# Side-chain preferences of a minibinder against a Paramecium CSN8/PSMD8/EIF3K domain-containing protein

The surface covered by the binder is a largely helical face of a CSN8/PSMD8/EIF3K domain-containing protein from Paramecium, where phenylalanine, leucine and alanine side chains lie among charged and polar ones. A 63-residue minibinder lays two helices across it.

Target sequence: MEQKLQLLSSSIQVDPNNPQIPQNLKHLKLEIFNELAANRQATEKHALHFCELEVTYLLISKQIENFELAIERLMKFYNQGLESRDKAHYTGIYLIYLLSFNKFAQYYSQIELLPKDTFSNPFVHFVLQLEYKLSIGSYSDLLGDYHPTGIETVFLERIMDTIRLQTALSANASYKSLTIENAIKLFNVKSVQELQQFAQKQHFKWKFDNHHVYFDNVQNVENPLNSEFLIQNSLRYVHEFDKII

Starting binder: PHMSRRELEAETARLEREVDEAFYHVMLSSARGSNGTPASERNFEEFERQMRKYREALERLAQ

This is the structural model for those sequences.
């Protein structure tokens, strides 16, 4: 059973768009259910490992609604005391998912349930620091030294894009121009090329020269699609702008 | 009642969801170390019952 789980995990990482993966997951699930009926205790860790694999697949394949159901069930198993090598990883995934969808009440409730040793995990620690920085409006160094390389990047990018949009709306209203160095810091991007791509994606008419970015002083009709999140982050962001200026 | 293939496929999907729900209740009981209690044994009996229905539906669908 464990070898089949490892083989399926490997196939998901190699080609997540392989149409055989949904069928292989369904087949393996049925095998686990039959094994659970025959030998309840021996199957428990295999069943938990399958649930973790299913969460990963649903996230990579962008099935967010099914992911939500799967990760919530997985969190219940962890809260009941089921052991897993990857518990801290999936806990961190759940927490950053909650932040990216503005589910703050659920985020704080989940934090209260976690064992204290979970907080020492580097990824969980990063997510806790990210939430703290968001809550005080400290957007200039959200990532710190963290370099996202895993499946969590979809949620982190969602958070960062929301903040960048609010930053852009404020910059359009507040500045004629910024130096490229200051604009890179303000928008938390790695290069001027990333900033240009963001401006094109958001349909801002920003002008770039070798030393400055020139903002669009006319408010853009692309203004906020998520008013609740924008209102909360606008208050936090005004505080952060005061620190920069 | 006689089911069309489409109706049999829908019933099989429904039974799959019910087995999946029963599975998680069995797993929760095991996690707490409450195997052997009346509640834990009812959860496992429900899982076995739903698995029988689901296997029967799969067999009919394969025909």
């Amino acid at each position: 059973m464990e070898q089949k789980l490892q083989l399926l995990s490997s196939s998901i990482q190699v080609d997540p768009n392989n149409p055989q993966i949904p069928q292989n997951l369904k087949h393996l699930k049925l095998e686990i259910f039959n094994e659970l009926a025959a030998n309840r205790q021996a199957t428990e860790k295999h069943a938990l490992h399958f649930c973790e694999l299913e969460v990963t697949y649903l996230l990579i394949s962008k099935q967010i609604e099914n992911f939500e159901l799967a990760i919530e069930r997985l969190m219940k198993f962890y809260n009941q005391g089921l052991e897993s090598r990857d518990k801290a990883h999936y806990t961190g995934i759940y927490l950053i998912y909650l932040l990216s969808f503005n589910k703050f009440a659920q985020y704080y409730s989940q934090i209260e349930l976690l064992p204290k040793d979970t907080f020492s995990n580097p990824f969980v620690h990063f997510v806790l620091q990210l939430e703290y920085k968001l809550s005080i409006g400290s957007y200039s160094d959200l990532l710190g030294d963290y370099h996202p390389t895993g499946i969590e990047t979809v949620f982190l990018e969602r958070i960062m894009d929301t903040i960048r949009l609010q930053t852009a709306l404020s910059a359009n209203a507040s500045y004629k121009s910024l130096t490229i160095e200051n604009a890179i810091k303000l928008f938390n991007v790695k290069s001027v090329q990333e900033l240009q791509q963001f401006a094109q994606k958001q349909h801002f008419k920003w002008k770039f020269d070798n030393h400055h970015v020139y903002f669009d002083n006319v408010q853009n009709v692309e203004n906020p699609l998520n008013s609740e999140f924008l209102i909360q982050n606008s208050l936090r962001y005004v505080h952060e702008f005061d620190k920069i200026i | 009642p006689h089911m069309s293939r489409r109706e049999l496929e829908a019933e099989t999907a429904r039974l799959e969801r019910e087995v999946d729900e029963a599975f998680y209740h069995v797993m929760l009981s095991s996690a707490r170390g409450s195997n052997g209690t009346p509640a834990s044994e009812r959860n496992f009996e429900e899982f076995e019952r739903q698995m029988r229905k689901y296997r029967e539906a799969l067999e009919r669908l394969a025909q």

No experiment underlies the structures or binding outcomes described here; all are computed predictions. Each design makes one edit to the incumbent, the best binder so far, which is initially the starting sequence.

## 1. p.Phe47Tyr

Binder Phe47, on helix 2, rests against target Phe33, Leu36 and Ala37. Under p.Phe47Tyr, predicted affinity moves downward, and the incumbent stands. Tyrosine keeps only the Phe33 contact, while binder Val19 and Phe23 also lose partners, suggesting that the added hydroxyl disturbs the surrounding packing in this background.

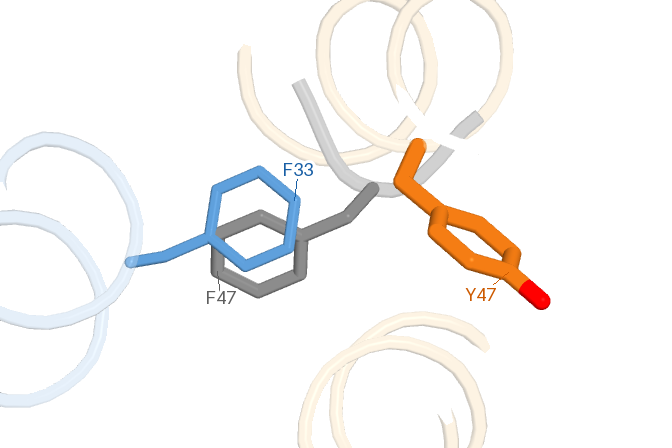
The p.Phe47Tyr site beside target Phe33, with the old binder laid onto the new pose (old side chain gray, new orange, target blue). Throughout, dashed lines are the polar contacts of just the one model drawn; the text counts only contacts that most of the models share.

## 2. p.Glu21Asp

On helix 1, binder Glu21 forms a salt bridge with target Arg73. Computed affinity following p.Glu21Asp turns out essentially unchanged, so glutamate stays. Aspartate makes the same bridge, which suggests that either acid is long enough.

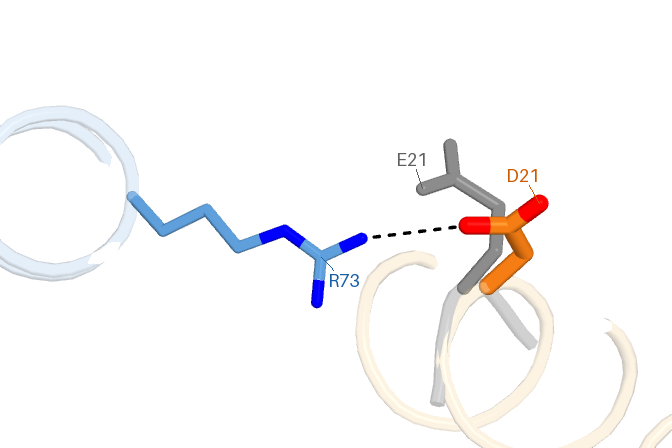
The p.Glu21Asp edit beside target Arg73.

## 3. p.Phe23Met

Binder Phe23, on helix 1, sits among target Phe33, Leu36, Ala47 and Cys51. Following p.Phe23Met, the design is predicted to bind about as strongly as before, and is set aside. Methionine retains the first two partners and trades the others for target Ile32, so a flexible nonpolar chain seems an adequate substitute.

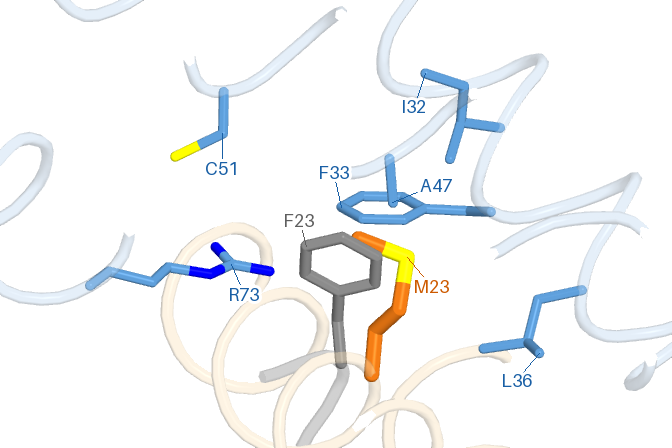
The p.Phe23Met edit among target Ile32, Phe33, Leu36, Ala47, Cys51 and Arg73.

## 4. p.Phe47Ala

This edit removes the binder ring that meets target Phe33, Leu36 and Ala37. The p.Phe47Ala form is expected to grip the target about as tightly, leaving the incumbent in place. Alanine touches only Phe33, as tyrosine does in design 1, so losing the other two contacts cannot alone explain that earlier decline.

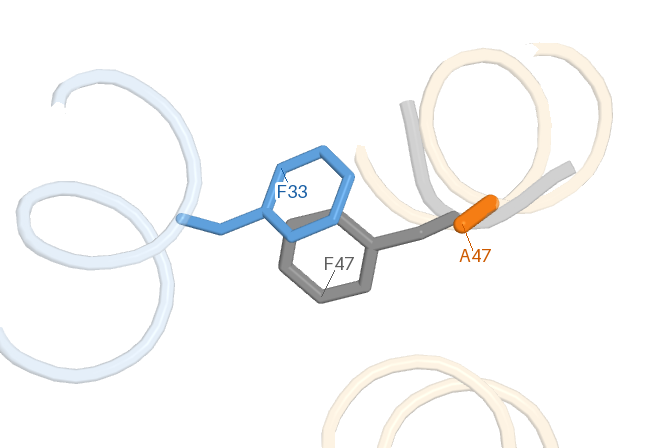
The p.Phe47Ala site and target Phe33, with the old binder laid onto the new pose.

## 5. p.Val19Trp

Binder Val19, on helix 1, lies against target Phe33. When it comes to p.Val19Trp, predicted binding gets far worse, and valine is retained. No reliable arrangement of the complex emerges, possibly because the bulky indole cannot fit the space valine occupies.

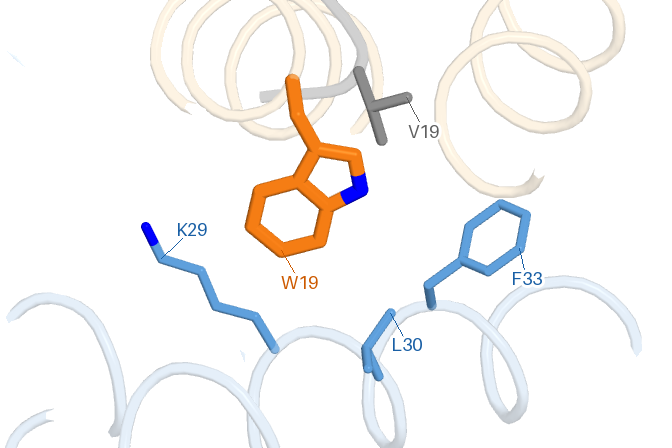
The p.Val19Trp edit with target Lys29, Leu30 and Phe33.

## 6. p.Phe44Asp

Binder Phe44, on helix 2, leans on target Ala37 and Arg40. Under p.Phe44Asp, modelled affinity moves sharply downward, and the edit is dropped. The binder cannot be placed with confidence. A short carboxylate probably cannot replace the ring's broad packing surface, even near an arginine.

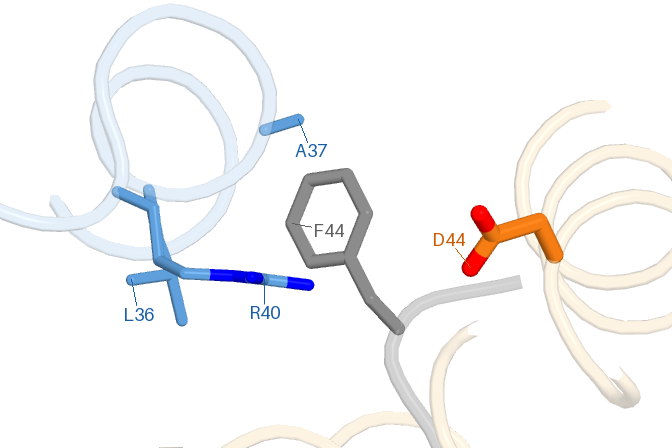
The p.Phe44Asp variant laid onto the earlier pose, with target Leu36, Ala37 and Arg40.

## 7. p.Ala57Ser

Binder Ala57, on helix 2, has no persistent contact with the target. Predicted affinity following p.Ala57Ser turns out much the same, and alanine stays. Serine likewise finds no steady partner, consistent with a position outside the interface.

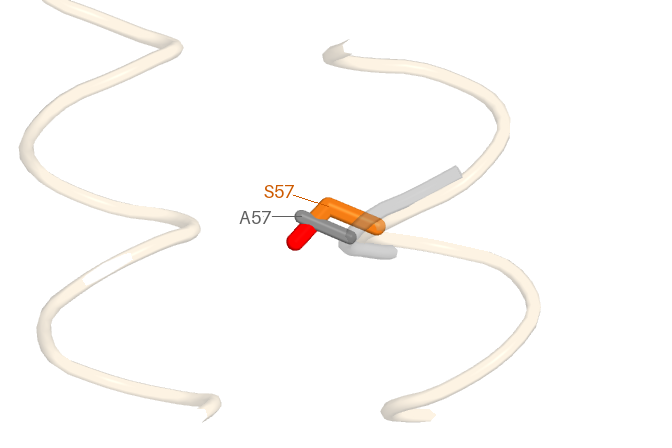
The p.Ala57Ser edit, with no target residue near enough to draw.

## 8. p.Phe44Trp

Here the binder ring adjoining target Ala37 and Arg40 is enlarged. Following p.Phe44Trp, the design is predicted to bind more strongly and becomes the incumbent. Tryptophan meets target Leu36 and Arg40, while binder Phe23, Met27 and Glu48 gain contacts with target Phe77, Leu48 and Ala37, respectively. The broader ring plausibly covers the leucine and the arginine's long side chain together.

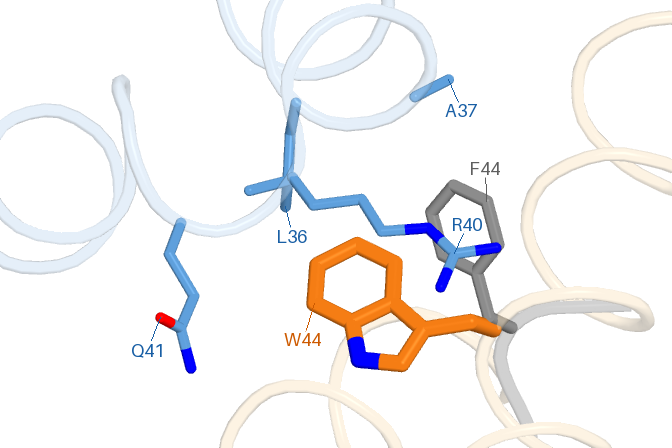
The p.Phe44Trp edit with target Leu36, Ala37, Arg40 and Gln41.

## 9. p.Ser30Ile

In the incumbent, Ser30 of helix 1 hydrogen-bonds to target Gln41 and Glu44. The p.Ser30Ile form is computed to grip the target more tightly and is carried forward. Isoleucine gives up both bonds and lies against target Glu44, perhaps gaining more by covering its methylene groups. A salt bridge also appears between binder Glu16 and target Lys29.

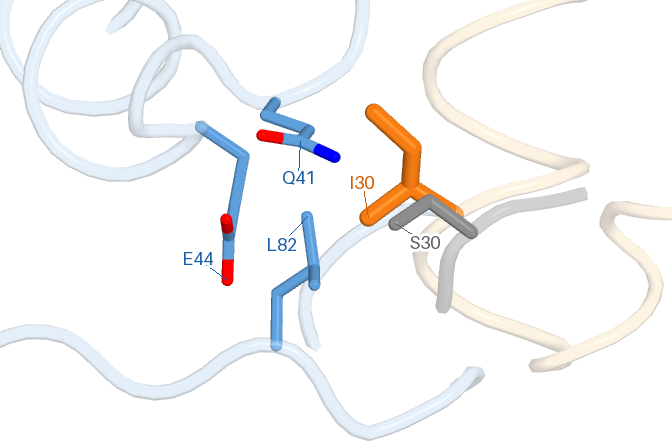
The p.Ser30Ile edit with target Gln41, Glu44 and Leu82.

## 10. p.Val26Ile

Binder Val26, on helix 1, lacks a steady target partner. With p.Val26Ile, predicted binding stays about where it was, and the incumbent holds. Isoleucine only grazes target Leu36, probably burying too little surface to matter.

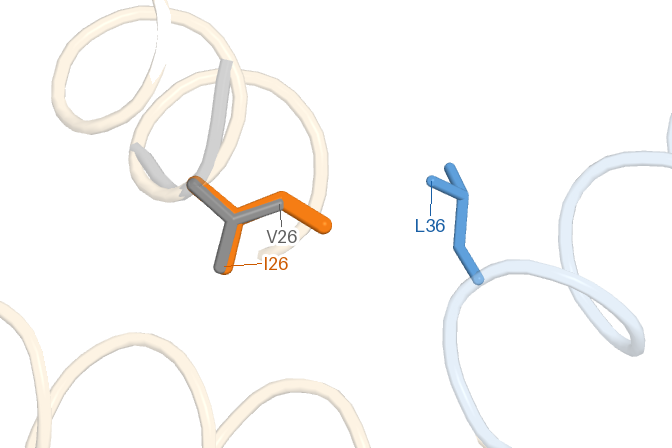
The p.Val26Ile edit near target Leu36.

## 11. p.Met51Leu

The incumbent's Met51, on helix 2, spans target Phe33, Asn34 and Ala37. Under p.Met51Leu, computed affinity moves upward, giving a new incumbent. Leucine touches only Phe33. Elsewhere, binder Asp20 gains a salt bridge and a backbone hydrogen bond with target Arg73, and binder Ile30 reaches target Gln41, although binder Glu16 and Met27 lose contacts. The less flexible leucine may let the helices settle more favorably.

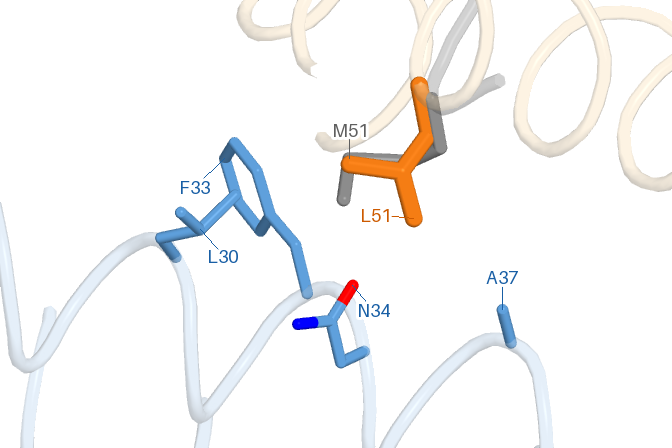
The p.Met51Leu edit with target Leu30, Phe33, Asn34 and Ala37.

## 12. p.Tyr24Phe

Binder Tyr24, on helix 1, contacts target Arg73 and Phe77. Modelled affinity following p.Tyr24Phe turns out about the same, so tyrosine remains. Phenylalanine keeps both partners and adds target Lys76, implying that the hydroxyl contributes little.

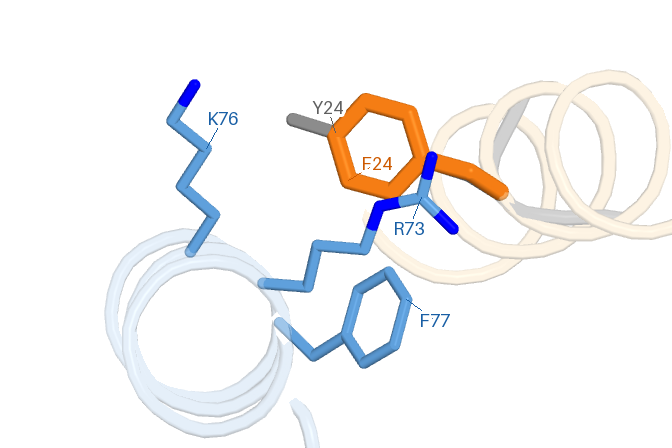
The p.Tyr24Phe edit with target Arg73, Lys76 and Phe77.

## 13. p.Leu28Ile

The incumbent's Leu28, on helix 1, touches target Phe77. Following p.Leu28Ile, the design is expected to bind about as strongly as before, and is not adopted. Isoleucine additionally reaches target Gln80, but binder Asp20 and Glu21 lose their bridges to target Arg73 as other contacts form. Gains and losses may cancel.

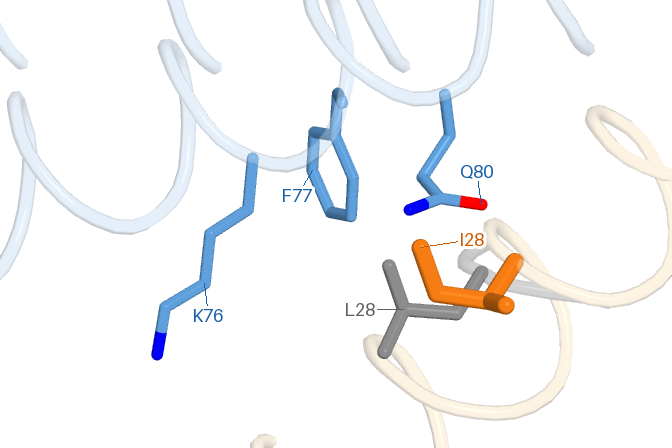
The p.Leu28Ile edit with target Lys76, Phe77 and Gln80.

## 14. p.Trp44Glu

Binder Trp44 covers target Leu36 and Arg40. The p.Trp44Glu form is predicted to grip the target far less tightly, and tryptophan stays. Glutamate still lies against Arg40 and forms a salt bridge with it, but loses Leu36. Together with the aspartate result, this suggests that charge pairing cannot replace aromatic packing here.

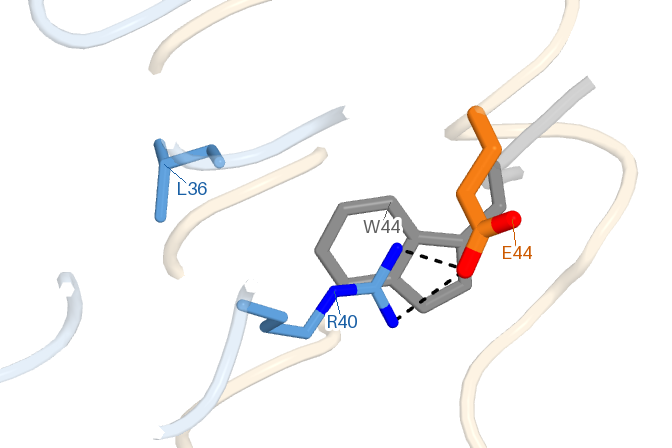
The p.Trp44Glu edit with target Leu36 and Arg40.

## 15. p.Phe47Tyr

The edit of design 1 recurs on the present incumbent, whose Phe47 still meets target Phe33, Leu36 and Ala37. With p.Phe47Tyr, modelled binding stays roughly where it was, and phenylalanine is kept. Tyrosine now preserves all three contacts and hydrogen-bonds to the backbone of target Phe33. Its cost apparently depends on the rest of the binder.

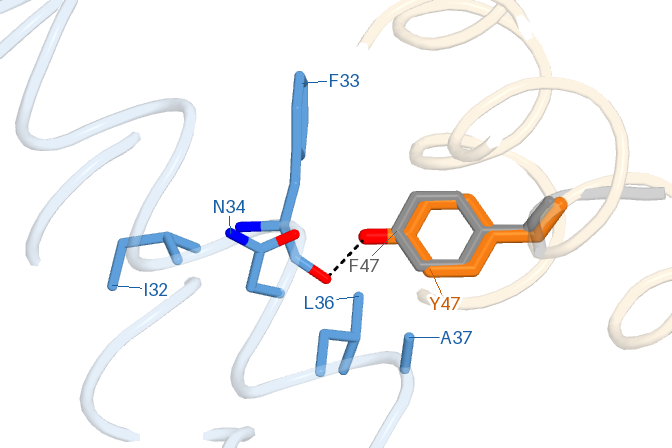
The p.Phe47Tyr edit with target Ile32, Phe33, Asn34, Leu36 and Ala37.

## 16. p.Glu48Tyr

Binder Glu48, on helix 2, forms a salt bridge with target Arg40. Under p.Glu48Tyr, predicted affinity hardly moves, and the incumbent stands. Tyrosine hydrogen-bonds to that arginine and rests on target Ala37, seemingly an even exchange for the bridge.

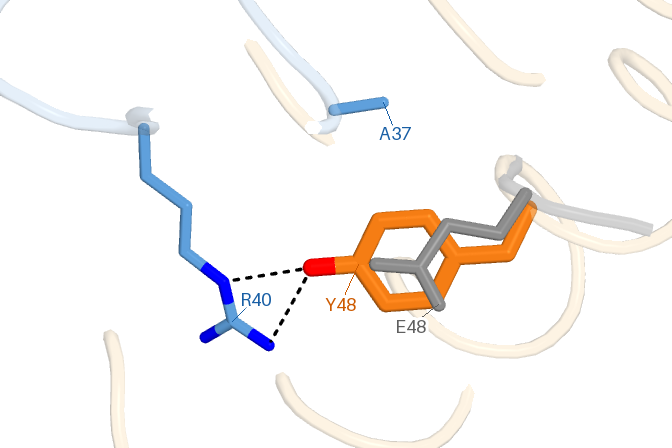
The p.Glu48Tyr edit with target Ala37 and Arg40.

## What the target asks of a binder

The best binder is design 11, p.Ser30Ile/p.Phe44Trp/p.Met51Leu. It is predicted to bind far better than the start, and its interface is modelled with confidence.

Final binder: PHMSRRELEAETARLEREVDEAFYHVMLSIARGSNGTPASERNWEEFERQLRKYREALERLAQ

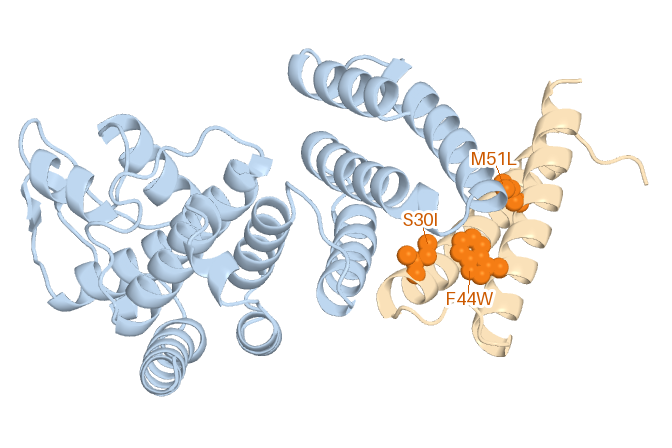
The whole final complex, with the target pale blue, the binder pale orange and side chains that differ from the start as orange spheres.

The predictions favor a nonpolar core, with binder Val19, Phe23, Phe47 and Leu51 around target Phe33, and binder Tyr24, Met27 and Leu28 on target Phe77. Binder acids at 20, 21, 41 and 48 complement target Lys29, Arg73 and Arg40, though the charge at 48 appears replaceable.

The clearest predicted preference is for a large aromatic at binder position 44, with tryptophan the best of those tried. Isoleucine is favored over serine at 30, and leucine over methionine at 51. Binder positions 21, 23, 24, 26, 28 and 57 tolerate the modest changes tested, and 47 accepts even alanine in the starting background. The predictions argue against an acid at 44 or tryptophan at 19, and against tyrosine at 47, which is at best neutral.